# Reading the interface between a minibinder and a phage tail terminator

The target is the tail terminator of an unclassified Neferthenavirus, possibly just one domain of it: MSIWDDIHALVTGPKFKGYPATGARAPFVVSRPLLTQDEVDRALSGDPLAWDVQFSLYCVGASVEASYNVALEAMRDLDGKPVGGTTLSTSLGYIGAQVEGHYETQVTVKLNQGGI

The starting design is a helical minibinder of 94 residues: SREERLYKAISERVFVVEFYFNAGKYGSEEGNRREASRLVRMNAYIYMRAGYSKEEILKVFKRYAKDKGVSESLYEFIKENLIKYIEEWKRENS

Structure prediction before any mutation:
Amino acid sequence: MSIWDDIHALVTGPKFKGYPATGARAPFVVSRPLLTQDEVDRALSGDPLAWDVQFSLYCVGASVEASYNVALEAMRDLDGKPVGGTTLSTSLGYIGAQVEGHYETQVTVKLNQGGI
Amino acid sequence: SREERLYKAISERVFVVEFYFNAGKYGSEEGNRREASRLVRMNAYIYMRAGYSKEEILKVFKRYAKDKGVSESLYEFIKENLIKYIEEWKRENS
């Protein structure tokens, strides 16, 4: 079981890990993991193994507003929730980008840094 | 414990490598394997900077892989790249 699985489980509504199913219709969320070298967060926590994993959520809707609402719901599902021995923080990225007949709003999910 | 801290760190990072390693089924296999290798390099450097030895890292990764049923191909890929990048780190920081 991974922190990706835990995050995925918290998202309500239609959702996919990695890639949407062929023919998936909006609305839905796709999550993908990312590694980052966030040296500032590691220094502040004092833990050299502090979290450097984050997730990108692509929140898809049939309109700009729909994609934004999917993103807000995903943020409500995840922000502040306990995962990985800490809590999640969320932030909006781009809003309502047009992609192949759909609109996408991006949410970044991070684990709050902690040494304990 | 020191070992359990490493196990947790490994458990929180290997799934990212797995995602890219397996993404070759949906795109360029060569490109995806290069990206997966780059992520293992980042992992190796983090563990070395935290003060773990090569032996500790390989031992704990082996235990993790057995516990979670990591596929043989992914296990060998990560192991080979861990060895490669740990040795790289040692040369650059000796």
């Amino acid at each position: 079981m991974s922190i990706w699985d835990d995050i995925h489980a918290l998202v309500t509504g239609p959702k996919f890990k990695g890639y949407p199913a062929t023919g998936a219709r909006a609305p839905f969320v796709v999550s993908r993991p990312l590694l980052t070298q966030d040296e500032v967060d590691r220094a502040l926590s004092g833990d050299p193994l502090a979290w450097d994993v984050q997730f990108s959520l692509y929140c898809v809707g049939a309109s700009v507003e729909a994609s934004y609402n999917v993103a807000l719901e995903a943020m409500r599902d995840l922000d502040g929730k306990p995962v990985g021995g800490t809590t999640l923080s969320t932030s909006l990225g781009y809003i309502g980008a047009q992609v192949e007949g759909h609109y996408e709003t991006q949410v970044t999910v991070k684990l709050n840094q902690g040494g304990i | 414990s020191r070992e359990e801290r490493l196990y947790k760190a490994i458990s929180e990072r290997v799934f990212v490598v797995e995602f890219y390693f397996n993404a070759g089924k949906y795109g360029s296999e060569e490109g995806n394997r290069r990206e997966a290798s780059r992520l293992v390099r980042m992992n190796a450097y983090i563990y070395m900077r935290a003060g773990y030895s090569k032996e500790e890292i390989l031992k704990v990764f082996k235990r993790y892989a057995k516990d979670k049923g990591v596929s043989e191909s992914l296990y060998e890929f990560i192991k080979e790249n861990l060895i490669k990048y740990i040795e790289e780190w040692k040369r650059e920081n000796s």

At the center of the site, target strands present Pro33, Leu35, Val53 and Phe55 to the binder's first two helices. Target Trp4 and Tyr19 lie toward one end, and a target loop carrying Asp47, Pro48 and Leu49 lies toward the other. All structures and binding outcomes here come from computation, and none is an experimental measurement.

Each variant is built on the reference, meaning the best design so far, and is compared with it. Target residues are always identified as such; all others belong to the binder.

## The binder's first loop and the patch around target Leu49

The first variant puts aspartate in place of Ser28, which sits in the loop after helix 1 and has no lasting contact with the target. Predicted affinity decreases. The variant has no reliably modelled pose, so its contacts cannot explain the loss, and the starting design remains the reference.

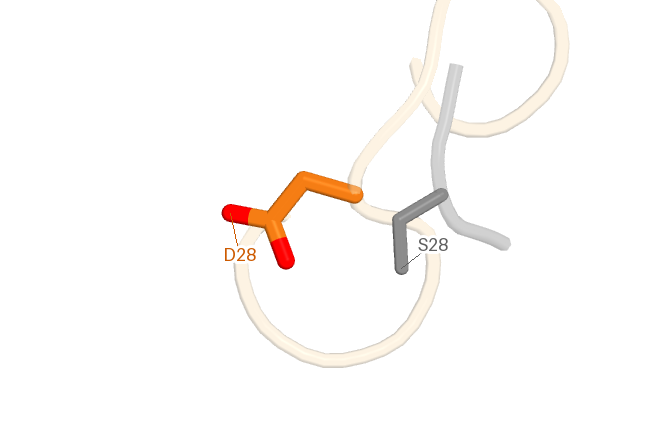
Aspartate (orange) in place of Ser28 (gray), with no target residue (blue in the close-ups) near enough to draw. These views use one predicted model apiece and draw its polar contacts as dashes; the text follows the consensus of the predictions, so the two can differ.

Next come lysine in place of Arg5 and glycine in place of Ala50. Arg5, on helix 1, forms a salt bridge with target Asp47, while Ala50, on helix 2, rests against target Pro48 and Leu49. The pair is predicted to impair binding and is dropped. The binder's placement becomes uncertain. Lysine offers fewer hydrogen bonds than arginine, and glycine removes a methyl group and tends to loosen helices, so either could be responsible.

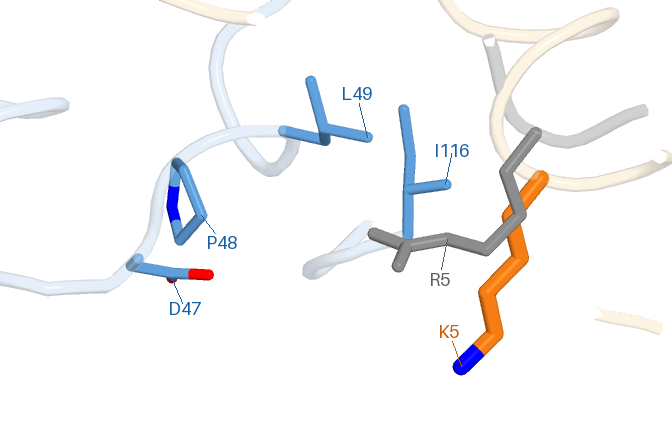
Lysine in place of Arg5, with target Asp47, Pro48, Leu49 and Ile116.

Tryptophan in place of Arg5 changes the partner of target Asp47 on its own. This mutation is expected to hurt, and Arg5 stays. No dependable pose emerges, but a neutral indole cannot form a salt bridge, which suggests that the charge pair is useful.

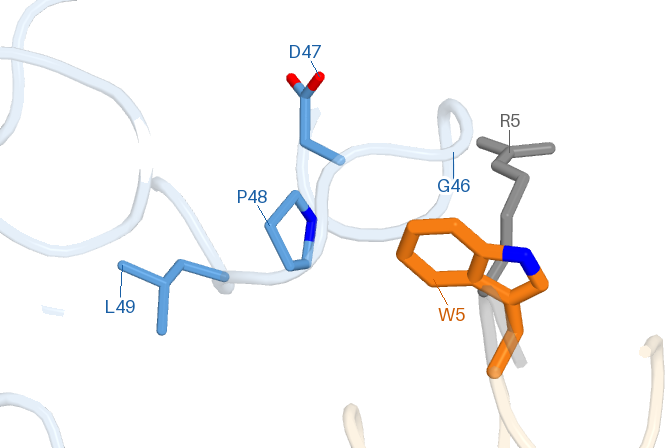
Tryptophan in place of Arg5, beside target Gly46, Asp47, Pro48 and Leu49.

On helix 2, a variant puts lysine in place of Arg49, which pairs with target Glu39 but also lies near the positive charge of target Arg42. Predicted affinity is essentially unchanged, and the reference stands. Lys49 makes no persistent target contact, so losing an attraction and a repulsion together may roughly cancel out.

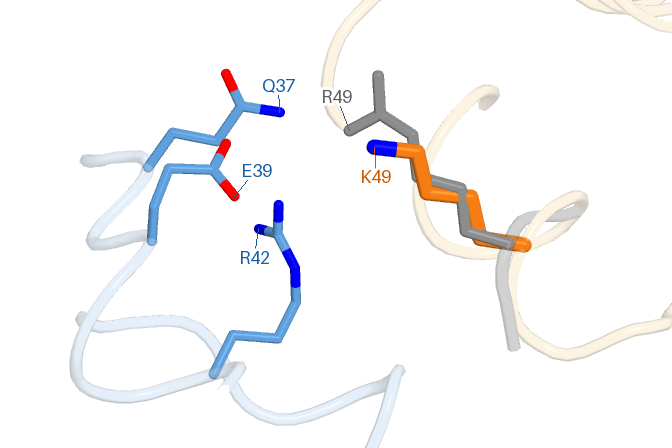
Lysine in place of Arg49, near target Gln37, Glu39 and Arg42.

## The central strands around target Pro33 and Leu35

One variant combines leucine in place of Val16 with leucine in place of Asn43. Val16, on helix 1, nestles among target Pro33, Leu35 and Val53, whereas Asn43, on helix 2, only grazes target Leu35. The combination is expected to reduce affinity and is set aside. Its pose is unresolved. Leucine may crowd the space that valine fills, although the two mutations cannot be judged separately.

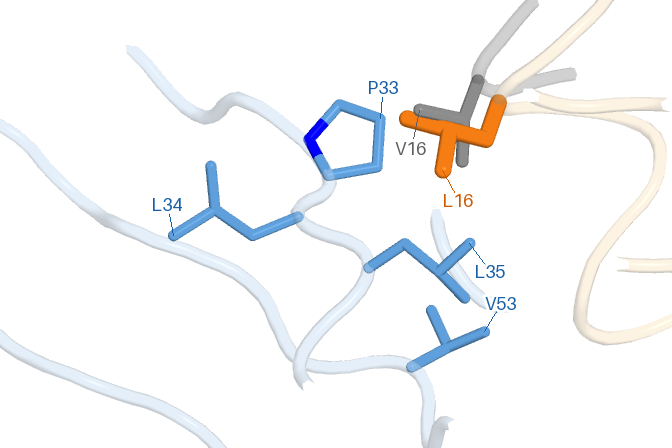
Leucine in place of Val16, with target Pro33, Leu34, Leu35 and Val53.

Phenylalanine in place of Met42 alters a helix 2 residue lying against target Leu35 and Gln37. Predicted affinity decreases, so methionine is retained. There is no trustworthy pose to inspect, but a rigid ring may fit this surface less easily than a flexible chain, even though both are hydrophobic.

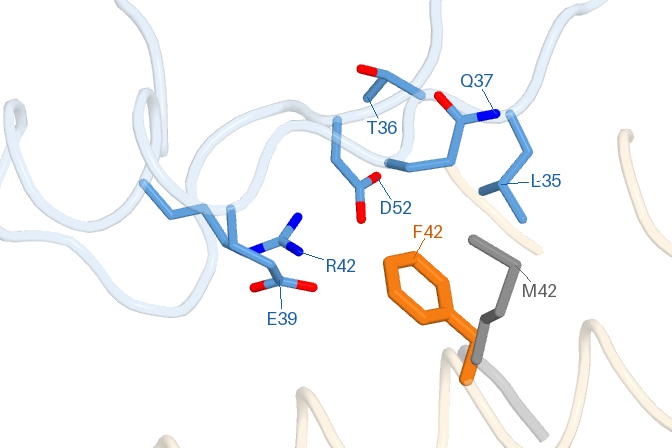
Phenylalanine in place of Met42, with nearby target residues including Leu35, Thr36 and Gln37.

Back on helix 1, a variant carries lysine in place of Phe19, whose ring touches target Trp4, Gly18, Tyr19, Arg32 and Pro33. The mutation is predicted to impair binding severely and is discarded. The binder no longer settles into a clear position. Lysine probably fails to replace the ring's broad nonpolar face, and it would bring a positive charge close to target Arg32.

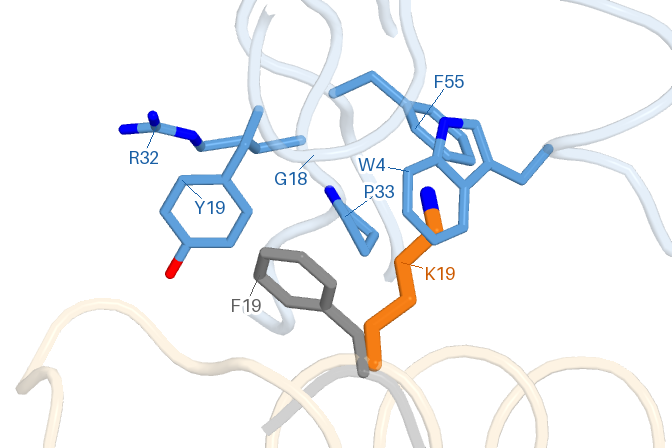
Lysine in place of Phe19, overlaid on the reference pose, with target Trp4, Gly18, Tyr19, Arg32, Pro33 and Phe55.

One position along, glutamine in place of Tyr20 replaces a side chain that just brushes target Pro33. The change is expected to hurt, and Tyr20 remains. The variant's pose is uncertain, and so light a contact hardly explains the result. The ring might also support the binder's own fold.

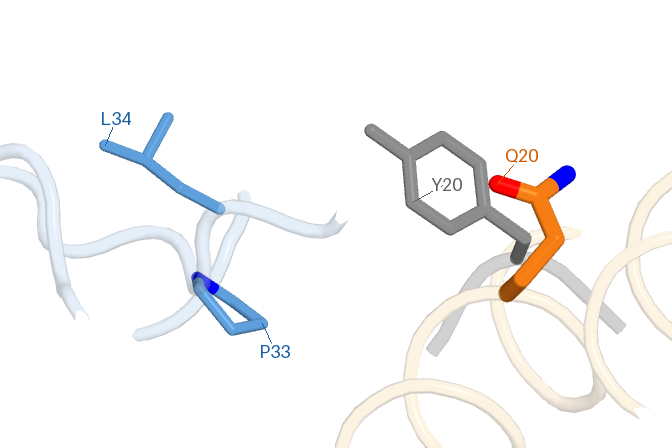
Glutamine in place of Tyr20, next to target Pro33 and Leu34.

## The loop facing target Tyr19

Two loop mutations now arrive together: aspartate in place of Tyr26 and aspartate in place of Ser28. Tyr26 leans on target Tyr19, while Ser28 has no regular partner on the target. Predicted affinity increases greatly, and this variant becomes the reference, with both aspartates carried forward.

The binder shifts on the target. Asp26 now lies against target Lys17 and Asp28 against target Tyr19, each pair joined by a hydrogen bond between backbones. Phe19 gains contact with target Lys17 and Ser31, and Arg5 adds a hydrogen bond to the backbone of target Leu49. In exchange, Glu12 leaves target Trp51, and Arg13 gives up its salt bridge with target Asp52 and its bond to the backbone of target Ala50.

Because the loop's new hydrogen bonds use main-chain atoms, the aspartates may act by favoring a loop shape that matches the target's backbone. Asp28 alone is predicted to impair binding, and Asp26 is never tried alone, so the gain could come from position 26 or from cooperation between the two.

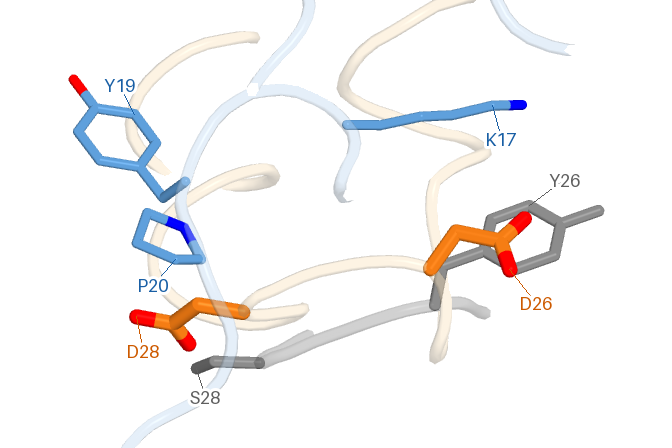
Aspartates in place of Tyr26 and Ser28, with the earlier binder overlaid on the variant's pose beside target Lys17, Tyr19 and Pro20.

## Helix 1 near target Leu49, and positions outside the interface

The next variant has valine in place of Ala9 and arginine in place of Asn81. Ala9, on helix 1, sits against target Leu49; Asn81, on helix 4, has no stable target contact. Together they are expected to reduce affinity, and neither is kept.

The pose moves, bringing Val9 to target Leu44, Lys8 to target Trp51 and Arg13 to target Val40. Arg5 meets target Gly46 but loses its hold on target Asp47 and Leu49. Arg81 stays out of contact, so the extra bulk at position 9 is a plausible cause, though it is not isolated.

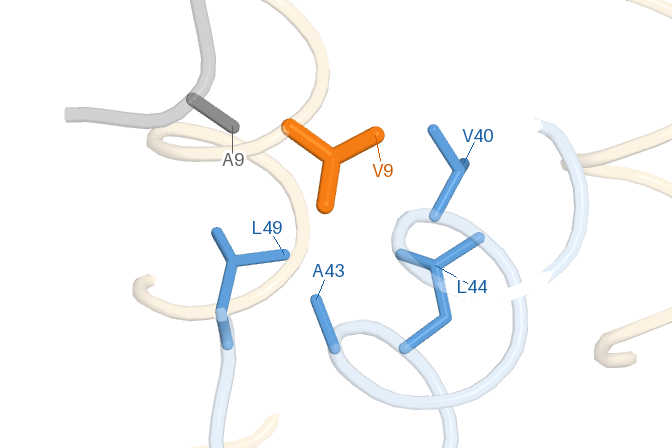
Valine in place of Ala9, with target Val40, Ala43, Leu44 and Leu49.

Glutamate in place of Ser71 changes a loop residue that does not consistently reach the target. Predicted affinity stays about level, and the reference keeps its serine. Glu71 finds no partner either, which probably explains why its charge matters little.

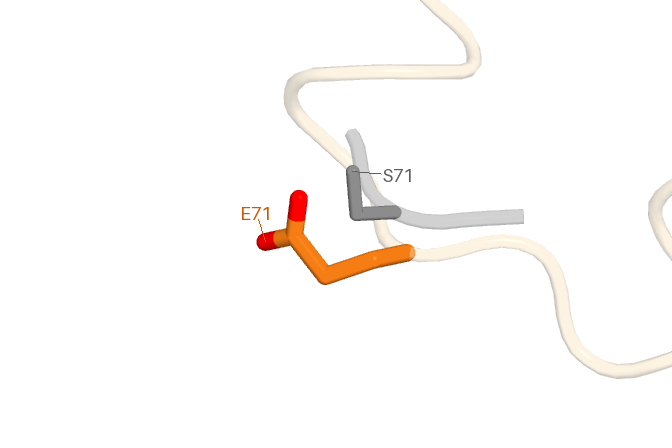
Glutamate in place of Ser71, with no target residue close enough to show.

Leucine in place of Glu12 removes a charge from helix 1, where the glutamate makes only glancing contact with target Val53. This is predicted to impair binding and is not adopted. Leu12 and Val16 both gain contact with target Leu35, and Asp26 forms a salt bridge with target Lys17. However, Arg5 loses its salt bridge to target Asp47, along with its hydrogen bond and packing at target Leu49. Those losses appear to outweigh the gains, a reason to inspect the whole interface after any mutation.

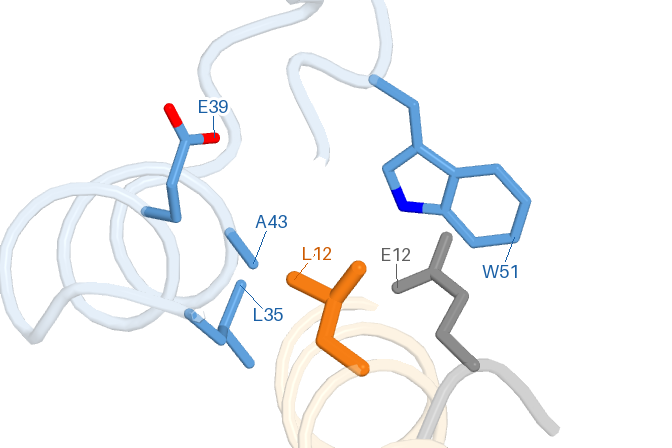
Leucine in place of Glu12, with target Leu35, Glu39, Ala43 and Trp51.

## Around target Lys17, Tyr19 and Arg32

Helix 2 receives aspartate in place of Glu35 and phenylalanine in place of Leu39. Glu35 lies against target Tyr19 and hydrogen-bonds to it, while Leu39 now scarcely reaches target Leu35. Predicted affinity decreases sharply, and the reference is unchanged.

Asp35 keeps the interactions with target Tyr19 and adds a salt bridge to target Arg32, while Phe39 presses against target Leu34 and Leu35. These contacts look favorable and do not explain the outcome. Strain from the larger ring and aspartate's low helix propensity are both possibilities.

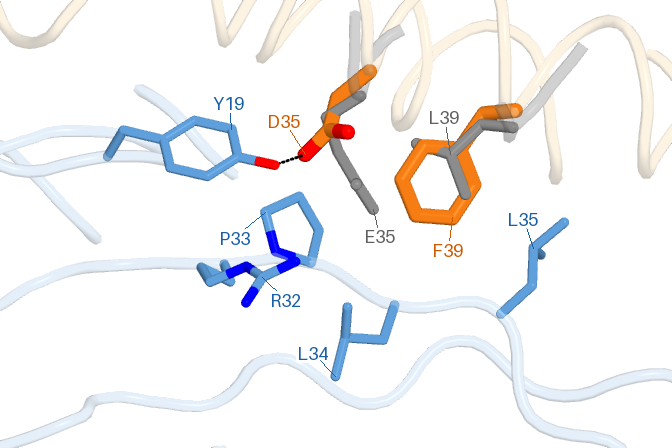
Aspartate in place of Glu35 and phenylalanine in place of Leu39, with target Tyr19, Arg32, Pro33, Leu34 and Leu35.

Isoleucine in place of Asp28 changes the loop residue that touches target Tyr19 and shares a backbone hydrogen bond with it. The mutation is expected to hurt badly, so Asp28 stays. Ile28 has no sustained target contact, and the pose shifts. Some starting contacts return, Arg13 with target Asp52 and Phe15 with target Ile3 and Trp4, while Arg5 leaves target Leu49 and Phe19 leaves target Lys17. Isoleucine has the same backbone groups as aspartate, so its branched, nonpolar side chain probably disfavors the loop shape that the two aspartates allow together.

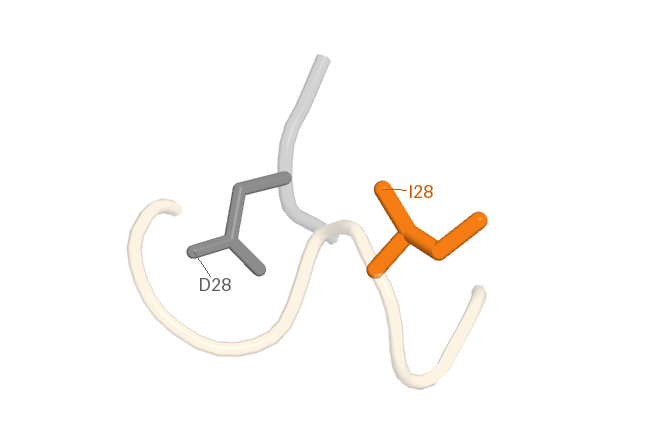
Isoleucine in place of Asp28, with the reference overlaid on the variant's pose and no target residue near enough to draw.

Another variant pairs alanine in place of Tyr20 with isoleucine in place of Asp26. In the current reference, Tyr20 contacts target Gly18, Arg32 and Pro33 and hydrogen-bonds to that proline's backbone, while Asp26 makes its backbone bond with target Lys17. A large decrease in predicted affinity follows, and both mutations are dropped. No convincing pose is found. Removing the ring and disturbing the loop could each contribute, and the first possibility agrees with the earlier result for glutamine at position 20.

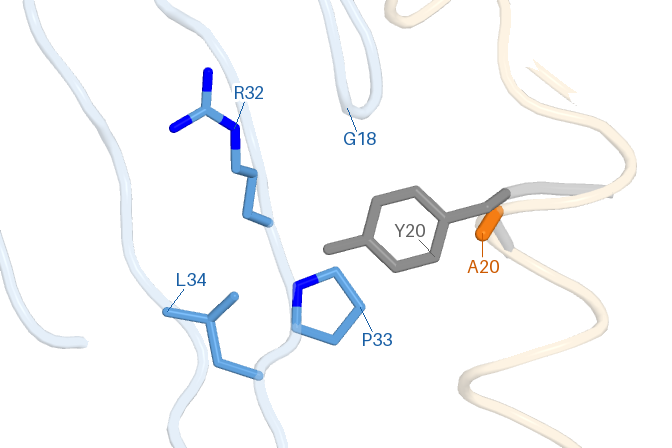
Alanine in place of Tyr20, overlaid on the reference pose, with target Gly18, Arg32, Pro33 and Leu34.

## The surface around target Trp4

Tyrosine in place of Phe19 adds a hydroxyl to a ring now surrounded by target Trp4, Asp5, Lys17, Ser31, Pro33 and Phe55. Binding is predicted to be much the same, and phenylalanine is retained. The tyrosine preserves most of the packing and hydrogen-bonds to target Ser31, while Ile46 loses contact with target Leu49. Set beside the lysine variant, this suggests that the aromatic ring is what matters. The new hydrogen bond may only repay the cost of taking the hydroxyl out of water.

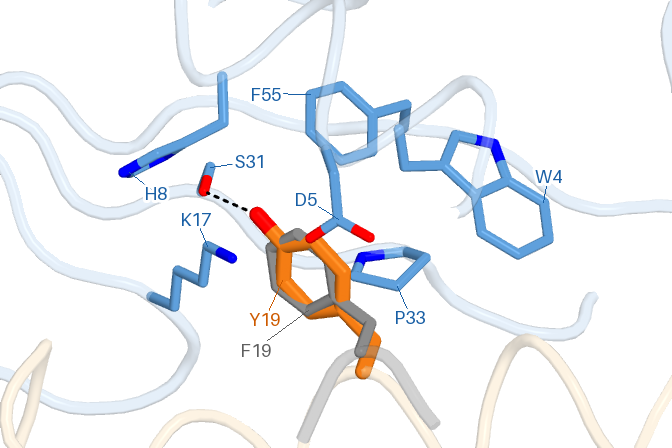
Tyrosine in place of Phe19, among target Trp4, Asp5, His8, Lys17, Ser31, Pro33 and Phe55.

A helical turn away, a variant puts serine in place of Phe15. This ring has several partners in the starting design, but in the reference it rests only on target Ser2. The mutation is predicted to improve binding, and the variant becomes the reference. Ser15 forms a hydrogen bond with target Trp4. A small polar side chain with a specific partner seems to suit this pose better than a large ring with little to cover.

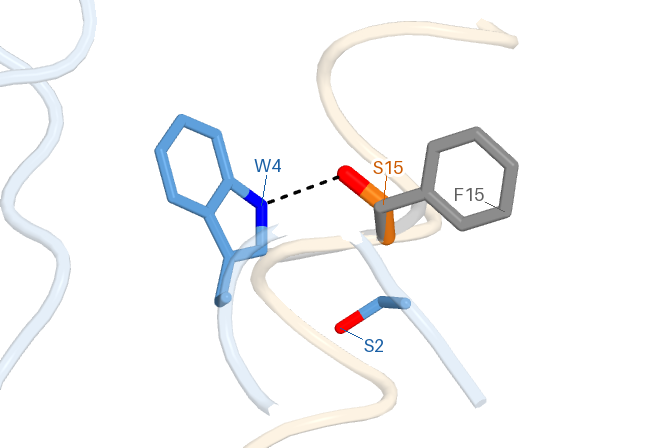
Serine in place of Phe15, with target Ser2 and Trp4.

## The interface as a whole

The best design overall carries Ser15, Asp26 and Asp28, and its sequence is: SREERLYKAISERVSVVEFYFNAGKDGDEEGNRREASRLVRMNAYIYMRAGYSKEEILKVFKRYAKDKGVSESLYEFIKENLIKYIEEWKRENS

Its predicted affinity is far higher than that of the starting design, and its interface is modelled with confidence.

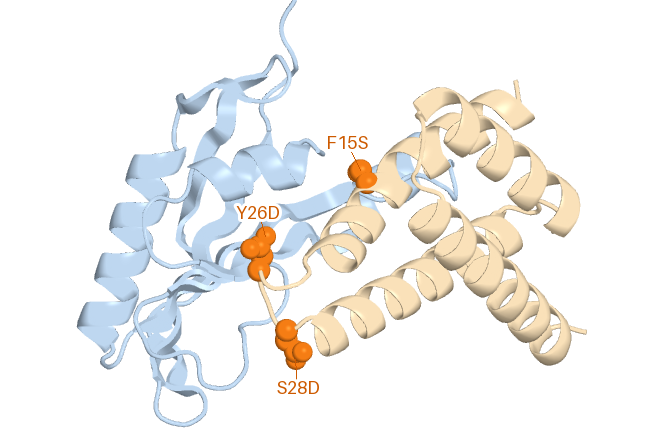
The final complex, with the target in pale blue, the binder in pale orange and the side chains that differ from the start as orange spheres.

The predictions favor a binder with a nonpolar center and well-placed polar contacts on either side. At the center, around target Trp4, Pro33 and Leu35, they favor an aromatic ring at binder position 19, tyrosine at 20 and flexible methionine at 42, with a small hydrogen-bonding serine at 15 in the final pose. On one side, they favor aspartates together at 26 and 28, in a loop that pairs with the backbone of target Lys17 and Tyr19. On the other, they favor arginine at 5, reaching target Asp47 and Leu49. Val16, Glu35, Leu39 and the small Ala9 and Ala50 also seem worth keeping, although that evidence comes only from paired mutations.

The predictions argue against lysine at 19, isoleucine in the loop, added bulk against the central strands, and new hydrophobic contacts that come at the cost of Arg5's hold on the target.